# Mutating an antibody Fv against a Hyphomicrobiales integrase

The target was an integrase from Hyphomicrobiales, or possibly one domain of it.

Target sequence: MNPEAIRQQLTLAERHIHSGEHRIARLHELASLLIFSGIGATDVMARLEQEERQQEMRKMDRGRLLAMLAWYERAEKDKPILV

The site was largely helical and mixed nonpolar side chains with polar and acidic ones. The binder was an antibody Fv.

Starting design: VH: QVQLQQSGTELKKPGASVKISCKATGYTFDNGKSEWIKQRPGHGLEWIGEINPALGRINYNENFKGKATFTANTSSNTVYMQLSSLTSEDSAVYYCARFPKYTPFAYWGQGTLVTVSA VL: DIVMTQSQKFMSTSVGDRVSVTCKASQNVFRLVAWYQEKPGQSPKTLIYSATKRASGVPDRFTGSASGTDFTLTITNVQSEDLAEYFCQQLSPGPKTFGGGTKLEIK

Co-folded model of the target and the binder:
Amino acid sequence: MNPEAIRQQLTLAERHIHSGEHRIARLHELASLLIFSGIGATDVMARLEQEERQQEMRKMDRGRLLAMLAWYERAEKDKPILV
Amino acid sequence: QVQLQQSGTELKKPGASVKISCKATGYTFDNGKSEWIKQRPGHGLEWIGEINPALGRINYNENFKGKATFTANTSSNTVYMQLSSLTSEDSAVYYCARFPKYTPFAYWGQGTLVTVSA
Amino acid sequence: DIVMTQSQKFMSTSVGDRVSVTCKASQNVFRLVAWYQEKPGQSPKTLIYSATKRASGVPDRFTGSASGTDFTLTITNVQSEDLAEYFCQQLSPGPKTFGGGTKLEIK
């Protein structure tokens, strides 16, 4: 995968992380409402746990892509200077 | 503005019982969830249990089943905790904490000191 | 029961400093965490609810944060009136357990 493709994947990864943050925030608000209203929150809490796991995986994928890009940046730095 | 007023200091003999009240003012008839908390020096804060009068639900910490009993008077927006068969281990400050309906944060009462001595 | 661990029992700081009080849950509590302040001779007061939300009337120098099961109360620009014991509580279904408390002293 070339550096341009990695940057494109990073842009997509950031979008997915942002969208995941928004869904997780809504699920936390819903869980709080259900708990303090005395309605059962079991299904919402299970979905929230699933979303949190998926969000961690999205962040790990971003970390992998950043590491790949850093490797290419080092390779460019090691190229000889042409006179 | 929610205000919680607990009943006053209690001095009791072992084997007696005590009933602590906690009255909420500053919101209408909404009897939200109340929690009872025990505080002794060196033991931190212990959750005794909770009562939600609107839903008819009571949950006790297992360590306090048979020791604590919760009741409520919804017309006066007051909850009660009775402690039975008092021992020196029951000497503590007892707090009520109230979550108004649909509110995820608690208001705290001023605390009630219970002292059990022979 | 869910165990809430406040690993620091005592902390000492100076006016103007930044201090962080930590609390770790033994399992997922879904950010249903509150932070309480108990000043000497006073009853506890809610500072933070839902892990990150400031209660009404609480100065903005108090902030809450969460990372997984790790929860932090941060006090910036510490004031002399911040002398207190700080407790976390988790509010997920089941017994609503407290951390052991952290006493903050101001030099």
């Amino acid at each position: 995968m070339n550096p341009e493709a990695i940057r494109q994947q990073l842009t997509l990864a950031e979008r997915h992380i942002h969208s995941g943050e928004h869904r997780i925030a809504r699920l936390h608000e819903l869980a709080s409402l259900l708990i303090f209203s005395g309605i059962g929150a079991t299904d919402v809490m299970a979905r929230l746990e699933q979303e949190e796991r998926q969000q961690e995986m999205r962040k790990m994928d971003r970390g992998r892509l950043l590491a790949m890009l850093a490797w290419y940046e080092r390779a460019e730095k090691d190229k000889p200077i042409l006179v | 503005q929610v205000q919680l007023q607990q009943s006053g200091t209690e001095l009791k003999k072992p084997g007696a019982s005590v009933k602590i009240s906690c009255k909420a003012t500053g919101y209408t008839f909404d009897n939200g969830k109340s929690e009872w908390i025990k505080q002794r020096p060196g033991h931190g804060l212990e959750w005794i249990g909770e009562i939600n009068p609107a839903l008819g639900r009571i949950n006790y910490n297992e360590n306090f089943k048979g020791k604590a009993t919760f009741t409520a008077n919804t017309s006066s927006n007051t909850v009660y905790m009775q402690l039975s068969s008092l021992t020196s281990e029951d000497s503590a400050v007892y707090y009520c904490a109230r979550f108004p309906k649909y509110t995820p944060f608690a208001y705290w009462g001023q605390g009630t000191l219970v002292t059990v001595s022979a | 029961d869910i165990v809430m661990t406040q690993s620091q029992k005592f902390m000492s700081t100076s006016v103007g400093d930044r201090v962080s009080v930590t609390c770790k849950a033994s399992q997922n509590v879904f950010r249903l965490v509150a932070w309480y302040q108990e000043k000497p001779g006073q009853s506890p007061k809610t500072l933070i609810y839902s892990a990150t939300k400031r209660a009404s009337g609480v100065p903005d120098r108090f902030t809450g944060s969460a990372s997984g099961t790790d929860f932090t109360l941060t006090i910036t620009n510490v004031q002399s009136e911040d002398l207190a014991e700080y407790f976390c509580q988790q509010l997920s279904p089941g017994p609503k357990t407290f951390g052991g408390g952290t006493k903050l002293e101001i030099k």

Heavy- and light-chain residues carry the prefixes H: and L:, while unprefixed residues, such as H28 or L33, belong to the target. Numbering is sequential along each chain and follows no antibody scheme. All structures and effects here were predicted by a model, and real binding may differ. Each round mutated the incumbent, the best design so far, and was compared with it.

## Round 1: H:K101→L + L:F30→Y + L:A55→F

L:F30 lay against M45, L48 and E49, with a backbone hydrogen bond to H28. H:K101 and L:A55 had no stable contacts. The combination was predicted to weaken binding and was dropped. The variant could not be placed reliably on the target, so its contacts offered no explanation.

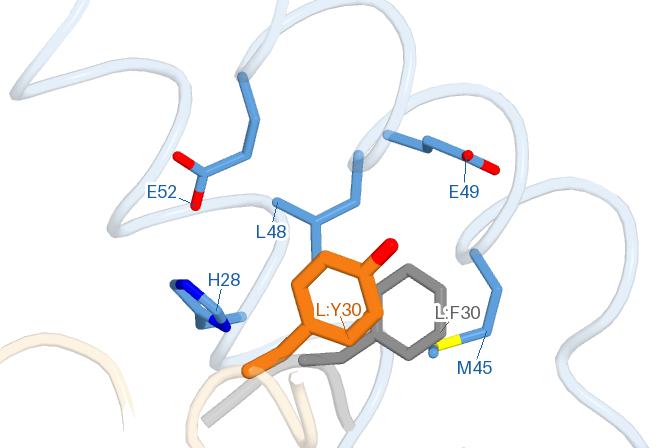
L:F30→Y beside H28, M45, L48, E49 and E52, with the old side chain gray, the new one orange and target residues blue. Here and below, any dashes link polar atoms that lie close in one sampled model; some don't hold up in repeat predictions, and the text doesn't count them.

## Round 2: H:L55→F + H:R57→V

In CDR-H2, H:L55 rested on the target's loop at G38, and H:R57 hydrogen-bonded to that glycine's backbone. Predicted affinity was lower, and the binding geometry was uncertain. Valine's side chain cannot donate a hydrogen bond, which may have contributed.

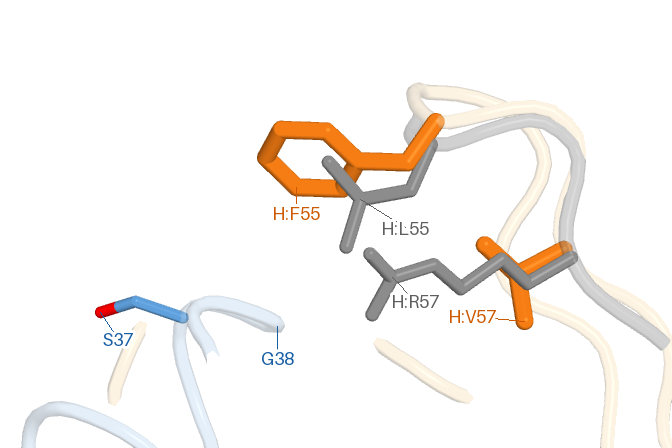
H:L55→F + H:R57→V near S37 and G38, overlaid on the earlier pose.

## Round 3: H:P104→S + L:R31→S

H:P104 sat against F36, and L:R31 against H28. Replacing both with serine was expected to reduce affinity. No dependable pose emerged, but small polar side chains would plausibly cover these two rings less well.

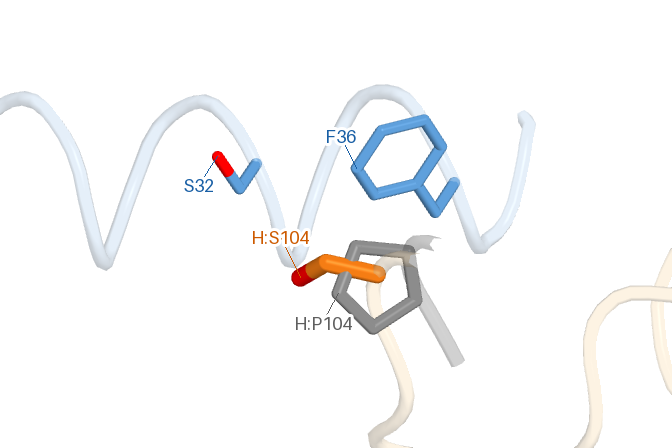
H:P104→S beside S32 and F36.

## Round 4: H:T103→S + H:P104→L

These CDR-H3 neighbours both met F36, although H:T103 only grazed it. The pair was predicted to impair binding. Placement was uncertain; one possibility is that losing proline's backbone constraint loosened the loop.

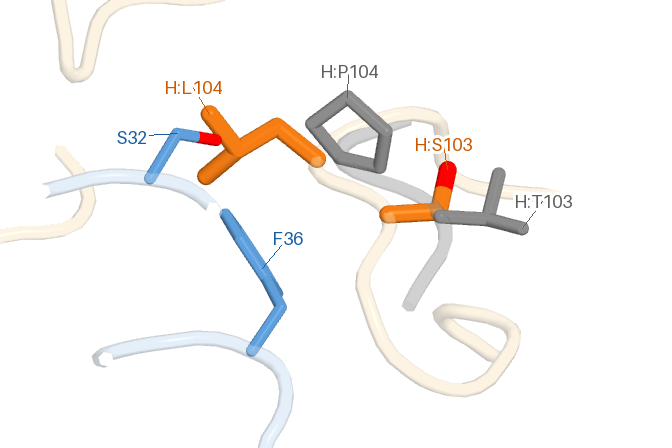
H:T103→S + H:P104→L near S32 and F36, overlaid on the earlier pose.

## Round 5: H:L55→Q + L:S50→D

H:L55 covered G38, while L:S50 brushed S32. These mutations were predicted to be damaging and left the pose unresolved. A new negative charge near the helix bearing E29 may have been unfavorable.

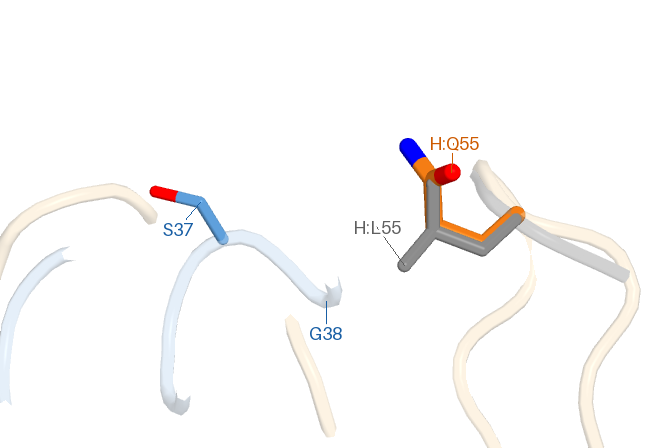
H:L55→Q near S37 and G38, overlaid on the earlier pose.

## Round 6: H:Y102→T + L:F30→L

H:Y102 leaned on L33 and S37, and L:F30 on the patch around M45. Predicted affinity was lower with these smaller residues. Their contacts could not be assigned, though removing both rings probably sacrificed packing surface.

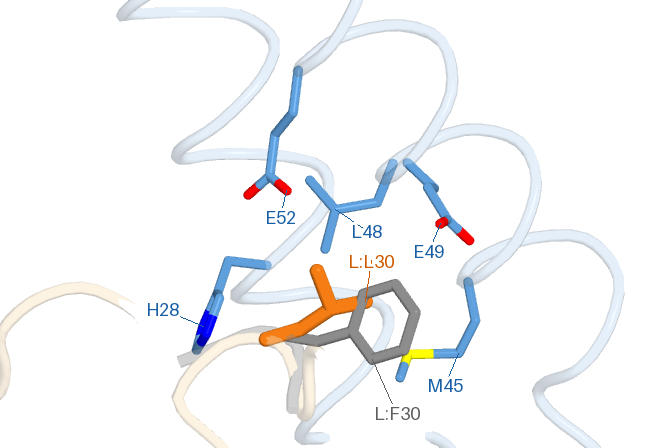
L:F30→L beside H28, M45, L48, E49 and E52.

## Round 7: H:T103→A + L:F30→L + L:K53→R

L:K53 formed a salt bridge with E29, H:T103 skimmed F36, and L:F30 occupied the M45 patch. The set was predicted to weaken binding, with no clear pose. Arginine preserved the charge, so suspicion fell tentatively on the leucine shared with round 6.

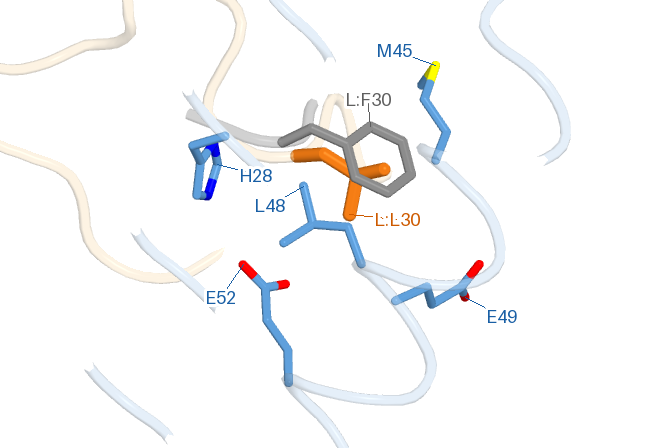
L:F30→L with H28, M45, L48, E49 and E52 drawn.

## Round 8: H:L55→Y + H:F99→M + H:P104→I

H:F99 and H:P104 both pressed against F36, and H:L55 against G38. Together the mutations were expected to reduce affinity, so the starting design remained the incumbent. The new geometry was unreliable, but F36 may need a particular shape as well as nonpolar neighbours.

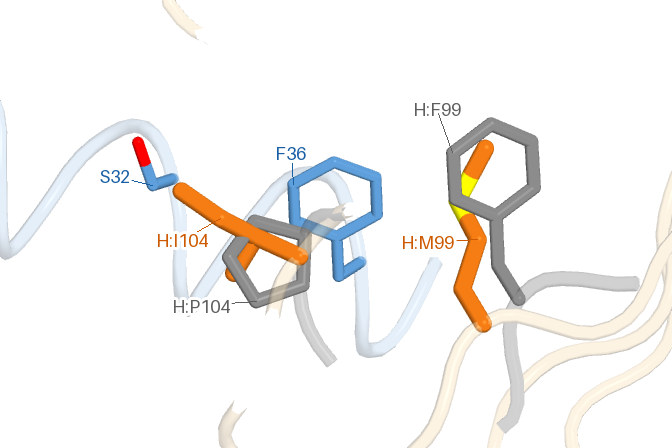
H:F99→M + H:P104→I beside S32 and F36.

## Round 9: H:A106→Y + L:F30→Y + L:L91→Y

H:A106 had no persistent contact, L:F30 held the M45 patch, and L:L91 met F36. The three tyrosines were predicted to improve binding, and this variant became the incumbent.

The pose shifted. L:Y91 hydrogen-bonded to S32 and nestled against S32, I35 and F36. L:Y30 contacted H28, M45, L48 and E52, while H:Y106 found no steady partner. Elsewhere, H:K33 and H:N52 gained hydrogen bonds to the backbones of I35 and S37, respectively. L:L32 traded S32 for M45, and L:N28 lost its bond to E52.

L:Y91 offered an attractive explanation, since tyrosine can cover nonpolar surface while bonding to a serine. No mutation was isolated, however, and L:F30→Y had also been in the rejected variant of round 1.

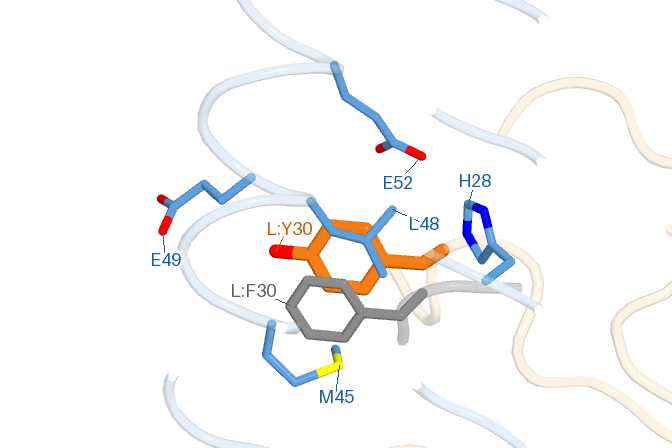
L:F30→Y near H28, M45, L48, E49 and E52.

## Round 10: H:K101→L + L:Y49→H

The framework residue L:Y49 lightly touched E29, S32 and F36, whereas H:K101 had no regular partner. Predicted affinity was lower, and the incumbent stayed.

L:H49 settled against F36, and H:L101 grazed S37. L:N28 regained its bond to E52, L:Y30 exchanged packing against H28 for a backbone hydrogen bond, and L:Y91 lost its packing with S32. These mixed changes did not clearly explain the result.

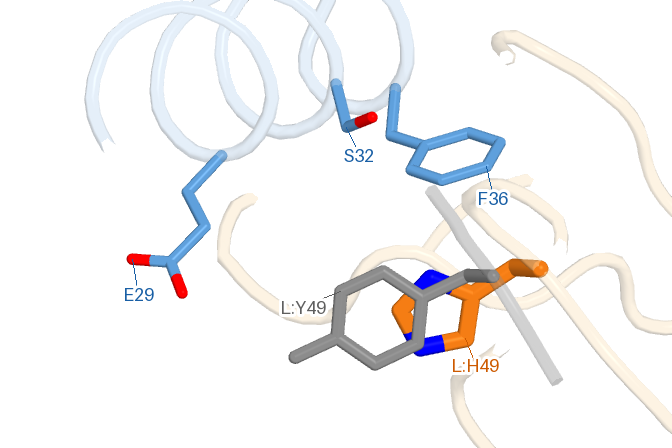
L:Y49→H beside E29, S32 and F36.

## Round 11: L:Y49→H + L:A55→F

L:Y49 bordered E29, S32 and F36, while L:A55 made no lasting contact. This pairing was predicted to impair binding and gave no trustworthy pose. The recurrence of histidine hinted that tyrosine's longer reach mattered, although both mutations had appeared in rejected variants before.

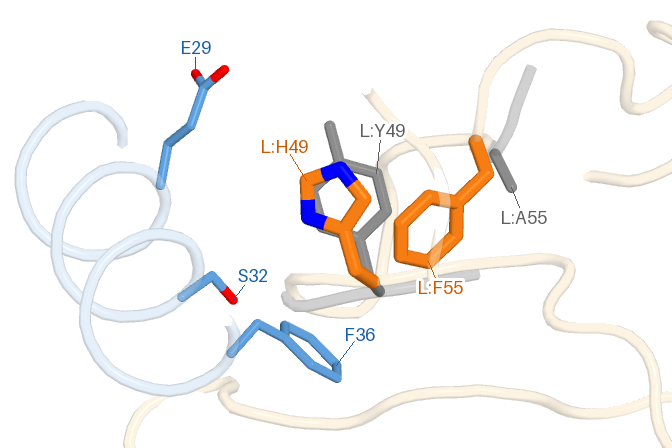
L:Y49→H + L:A55→F with E29, S32 and F36.

## Round 12: H:F105→Q + L:P93→D

H:F105 just reached F36, and L:P93 rested on M45. Predicted affinity was far lower, and the binder's position was uncertain. Aspartate may have both relaxed CDR-L3 and put a charge against nonpolar methionine.

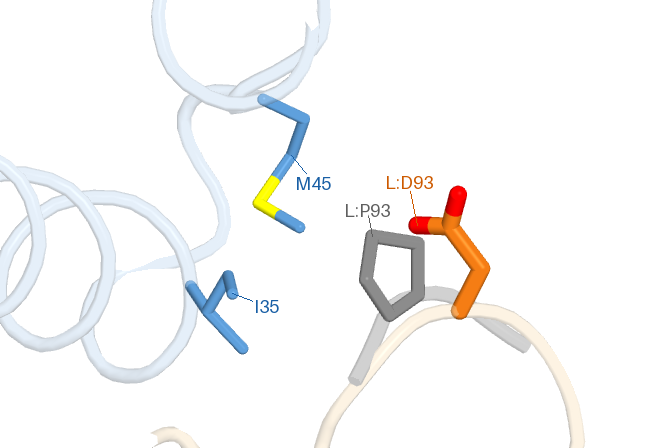
L:P93→D near I35 and M45, overlaid on the earlier pose.

## Round 13: H:P104→I + L:L32→V

H:P104 contacted F36, while L:L32 fitted among H28, I35 and M45. The mutations were predicted to be severely damaging. No reliable structure showed why, but valine may have been too short, and every variant replacing H:P104 had fared worse.

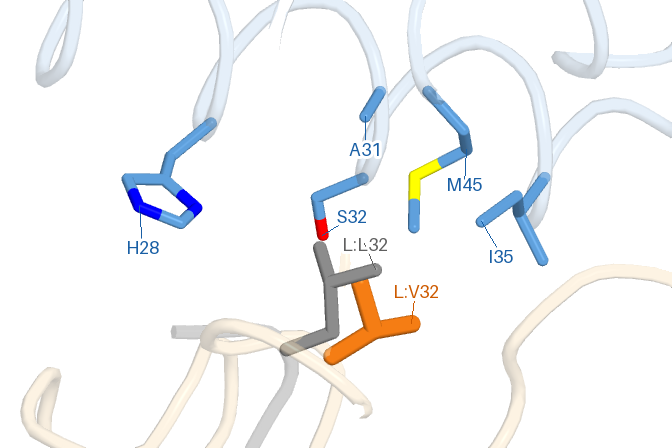
L:L32→V beside H28, A31, S32, I35 and M45.

## Round 14: L:R31→F + L:Y49→L + L:P93→T

L:R31 lay against H28 and made a backbone hydrogen bond to it. L:Y49 skirted E29, S32 and F36, and L:P93 met M45. The set was expected to reduce affinity greatly. With the pose unresolved and separate parts of the light chain altered, the cause could not be located.

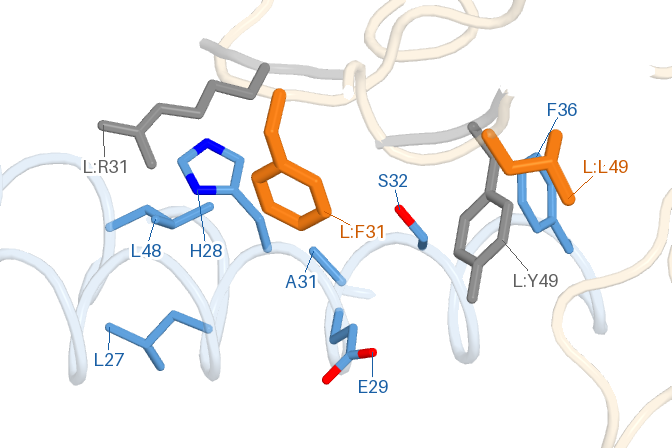
L:R31→F + L:Y49→L near H28, E29, S32 and F36, overlaid on the earlier pose.

## Round 15: L:N28→Y + L:K96→P

In the incumbent from round 9, L:N28 made only glancing contact with E52, as did L:K96 with I35. The pair was predicted to strengthen binding and was carried forward.

L:Y28 lay along E52 and hydrogen-bonded to it, while L:P96 had no steady contact. H:F99 gained L33, and L:P93 lost M45. Tyrosine probably reached the glutamate more easily than asparagine, though proline may also have helped by shaping CDR-L3.

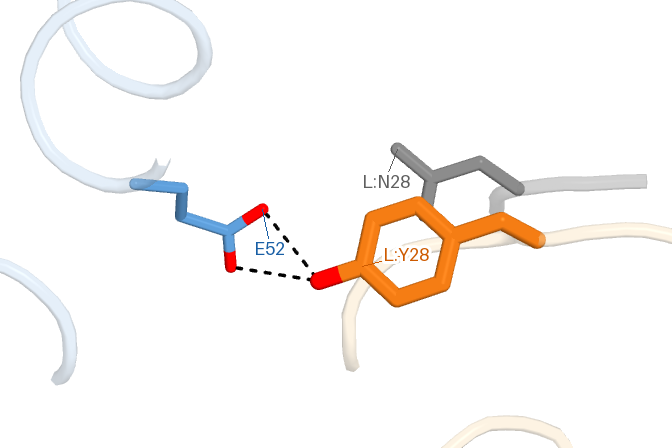
L:N28→Y beside E52.

## Round 16: H:F99→H + L:Y28→F + L:R31→S

H:F99 covered L33, F36 and S37, and L:Y28 bonded to E52. L:R31 held H28 and now also formed a salt bridge with E21. The mutations were predicted to weaken binding sharply and were discarded.

The binder adopted a different pose, in which H:H99 and L:F28 had no stable contacts and L:S31 hydrogen-bonded to E29. Losing a nonpolar ring, a hydroxyl and a positive charge together probably removed support for the earlier arrangement.

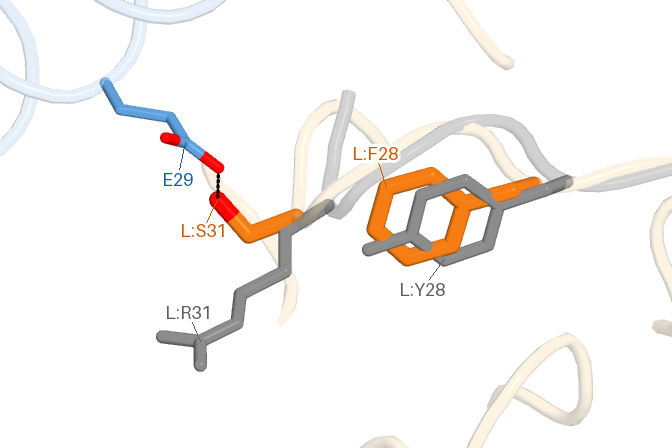
L:Y28→F + L:R31→S with E29, the old binder overlaid on the new pose.

## Round 17: H:K101→L + L:Y49→H

The pair from round 10 was applied to the newer incumbent, where L:Y49 hydrogen-bonded to E29 and lay against F36. H:K101 still lacked a partner. This time predicted affinity was far lower.

H:L101 reached F36, but L:H49 made no consistent contact, and H:F99 lost S37. The larger penalty may have reflected the tyrosine's greater involvement in this incumbent.

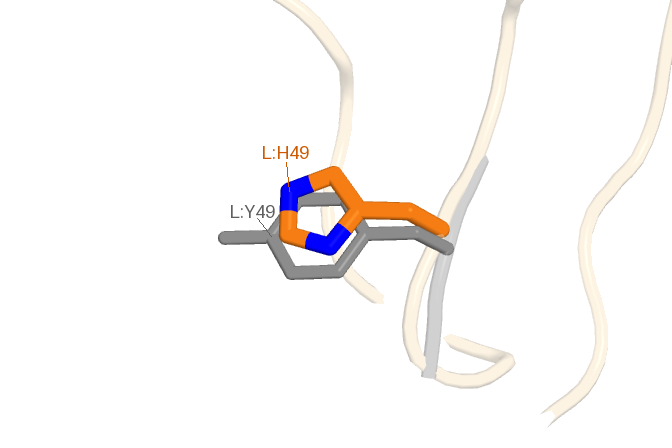
L:Y49→H, with the old binder overlaid on the new pose and no target residue close enough to draw.

## Round 18: H:K101→L + H:F105→K

Neither CDR-H3 residue touched the target consistently in the incumbent. The pair was expected to enhance affinity and was kept.

H:L101 settled against S37 and I39, while H:K105 had no steady contact. L:K53 added packing against E29, and L:Y49 lost its hydrogen bond to that residue. Leucine plausibly suited the nonpolar I39, yet it had been rejected in rounds 1, 10 and 17. Its companions there may have masked a benefit, or H:K105 may have helped position the loop here.

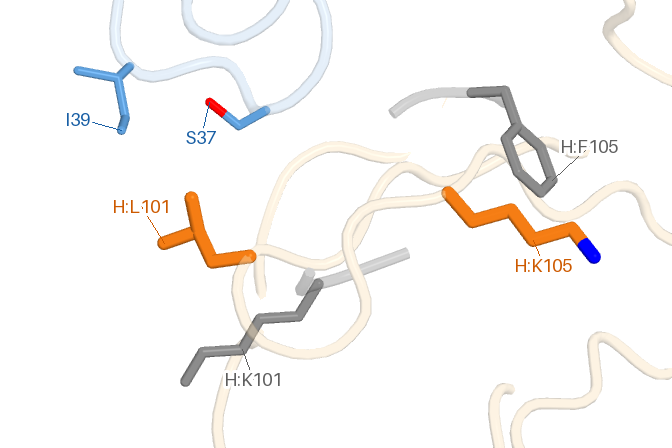
H:K101→L + H:F105→K with S37 and I39.

## The resulting design

The best design came from round 18 and carried H:K101→L + H:F105→K + H:A106→Y + L:N28→Y + L:F30→Y + L:L91→Y + L:K96→P. Its predicted affinity was far higher than the starting design's, although confidence in the modelled interface was only moderate.

Final design: VH: QVQLQQSGTELKKPGASVKISCKATGYTFDNGKSEWIKQRPGHGLEWIGEINPALGRINYNENFKGKATFTANTSSNTVYMQLSSLTSEDSAVYYCARFPLYTPKYYWGQGTLVTVSA VL: DIVMTQSQKFMSTSVGDRVSVTCKASQYVYRLVAWYQEKPGQSPKTLIYSATKRASGVPDRFTGSASGTDFTLTITNVQSEDLAEYFCQQYSPGPPTFGGGTKLEIK

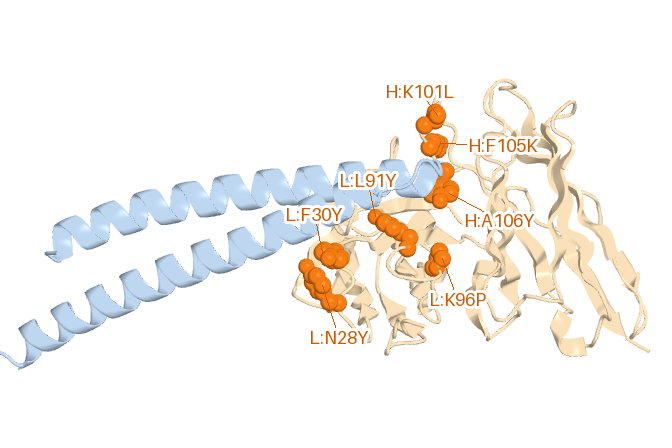
The whole final complex, with the target pale blue, the binder pale orange and side chains that differ from the start as orange spheres.

## What this target wants from a binder

The predictions favored aromatic side chains around F36. In the final model, H:F99, H:Y106, L:Y49 and L:Y91 all contacted it, with L:Y91 also bonding to S32. Near the target's loop, the nonpolar H:L101 covered S37 and I39, and H:K33 donated a hydrogen bond to the backbone of I35.

Around H28, M45 and E52, they favored broad packing combined with hydrogen bonds. L:Y30 and L:L32 covered H28 and M45, L:R31 held H28, and L:Y28 bonded to E52. A positive charge at L:K53 complemented E29.

The predictions disfavored combinations that shrank L:Y49 or L:L32, put leucine at L:30, or replaced H:F99, L:R31 or the prolines H:P104 and L:P93. Variants altering H:L55 also fared worse. Because mutations always came in groups, these preferences for individual positions remain inferences.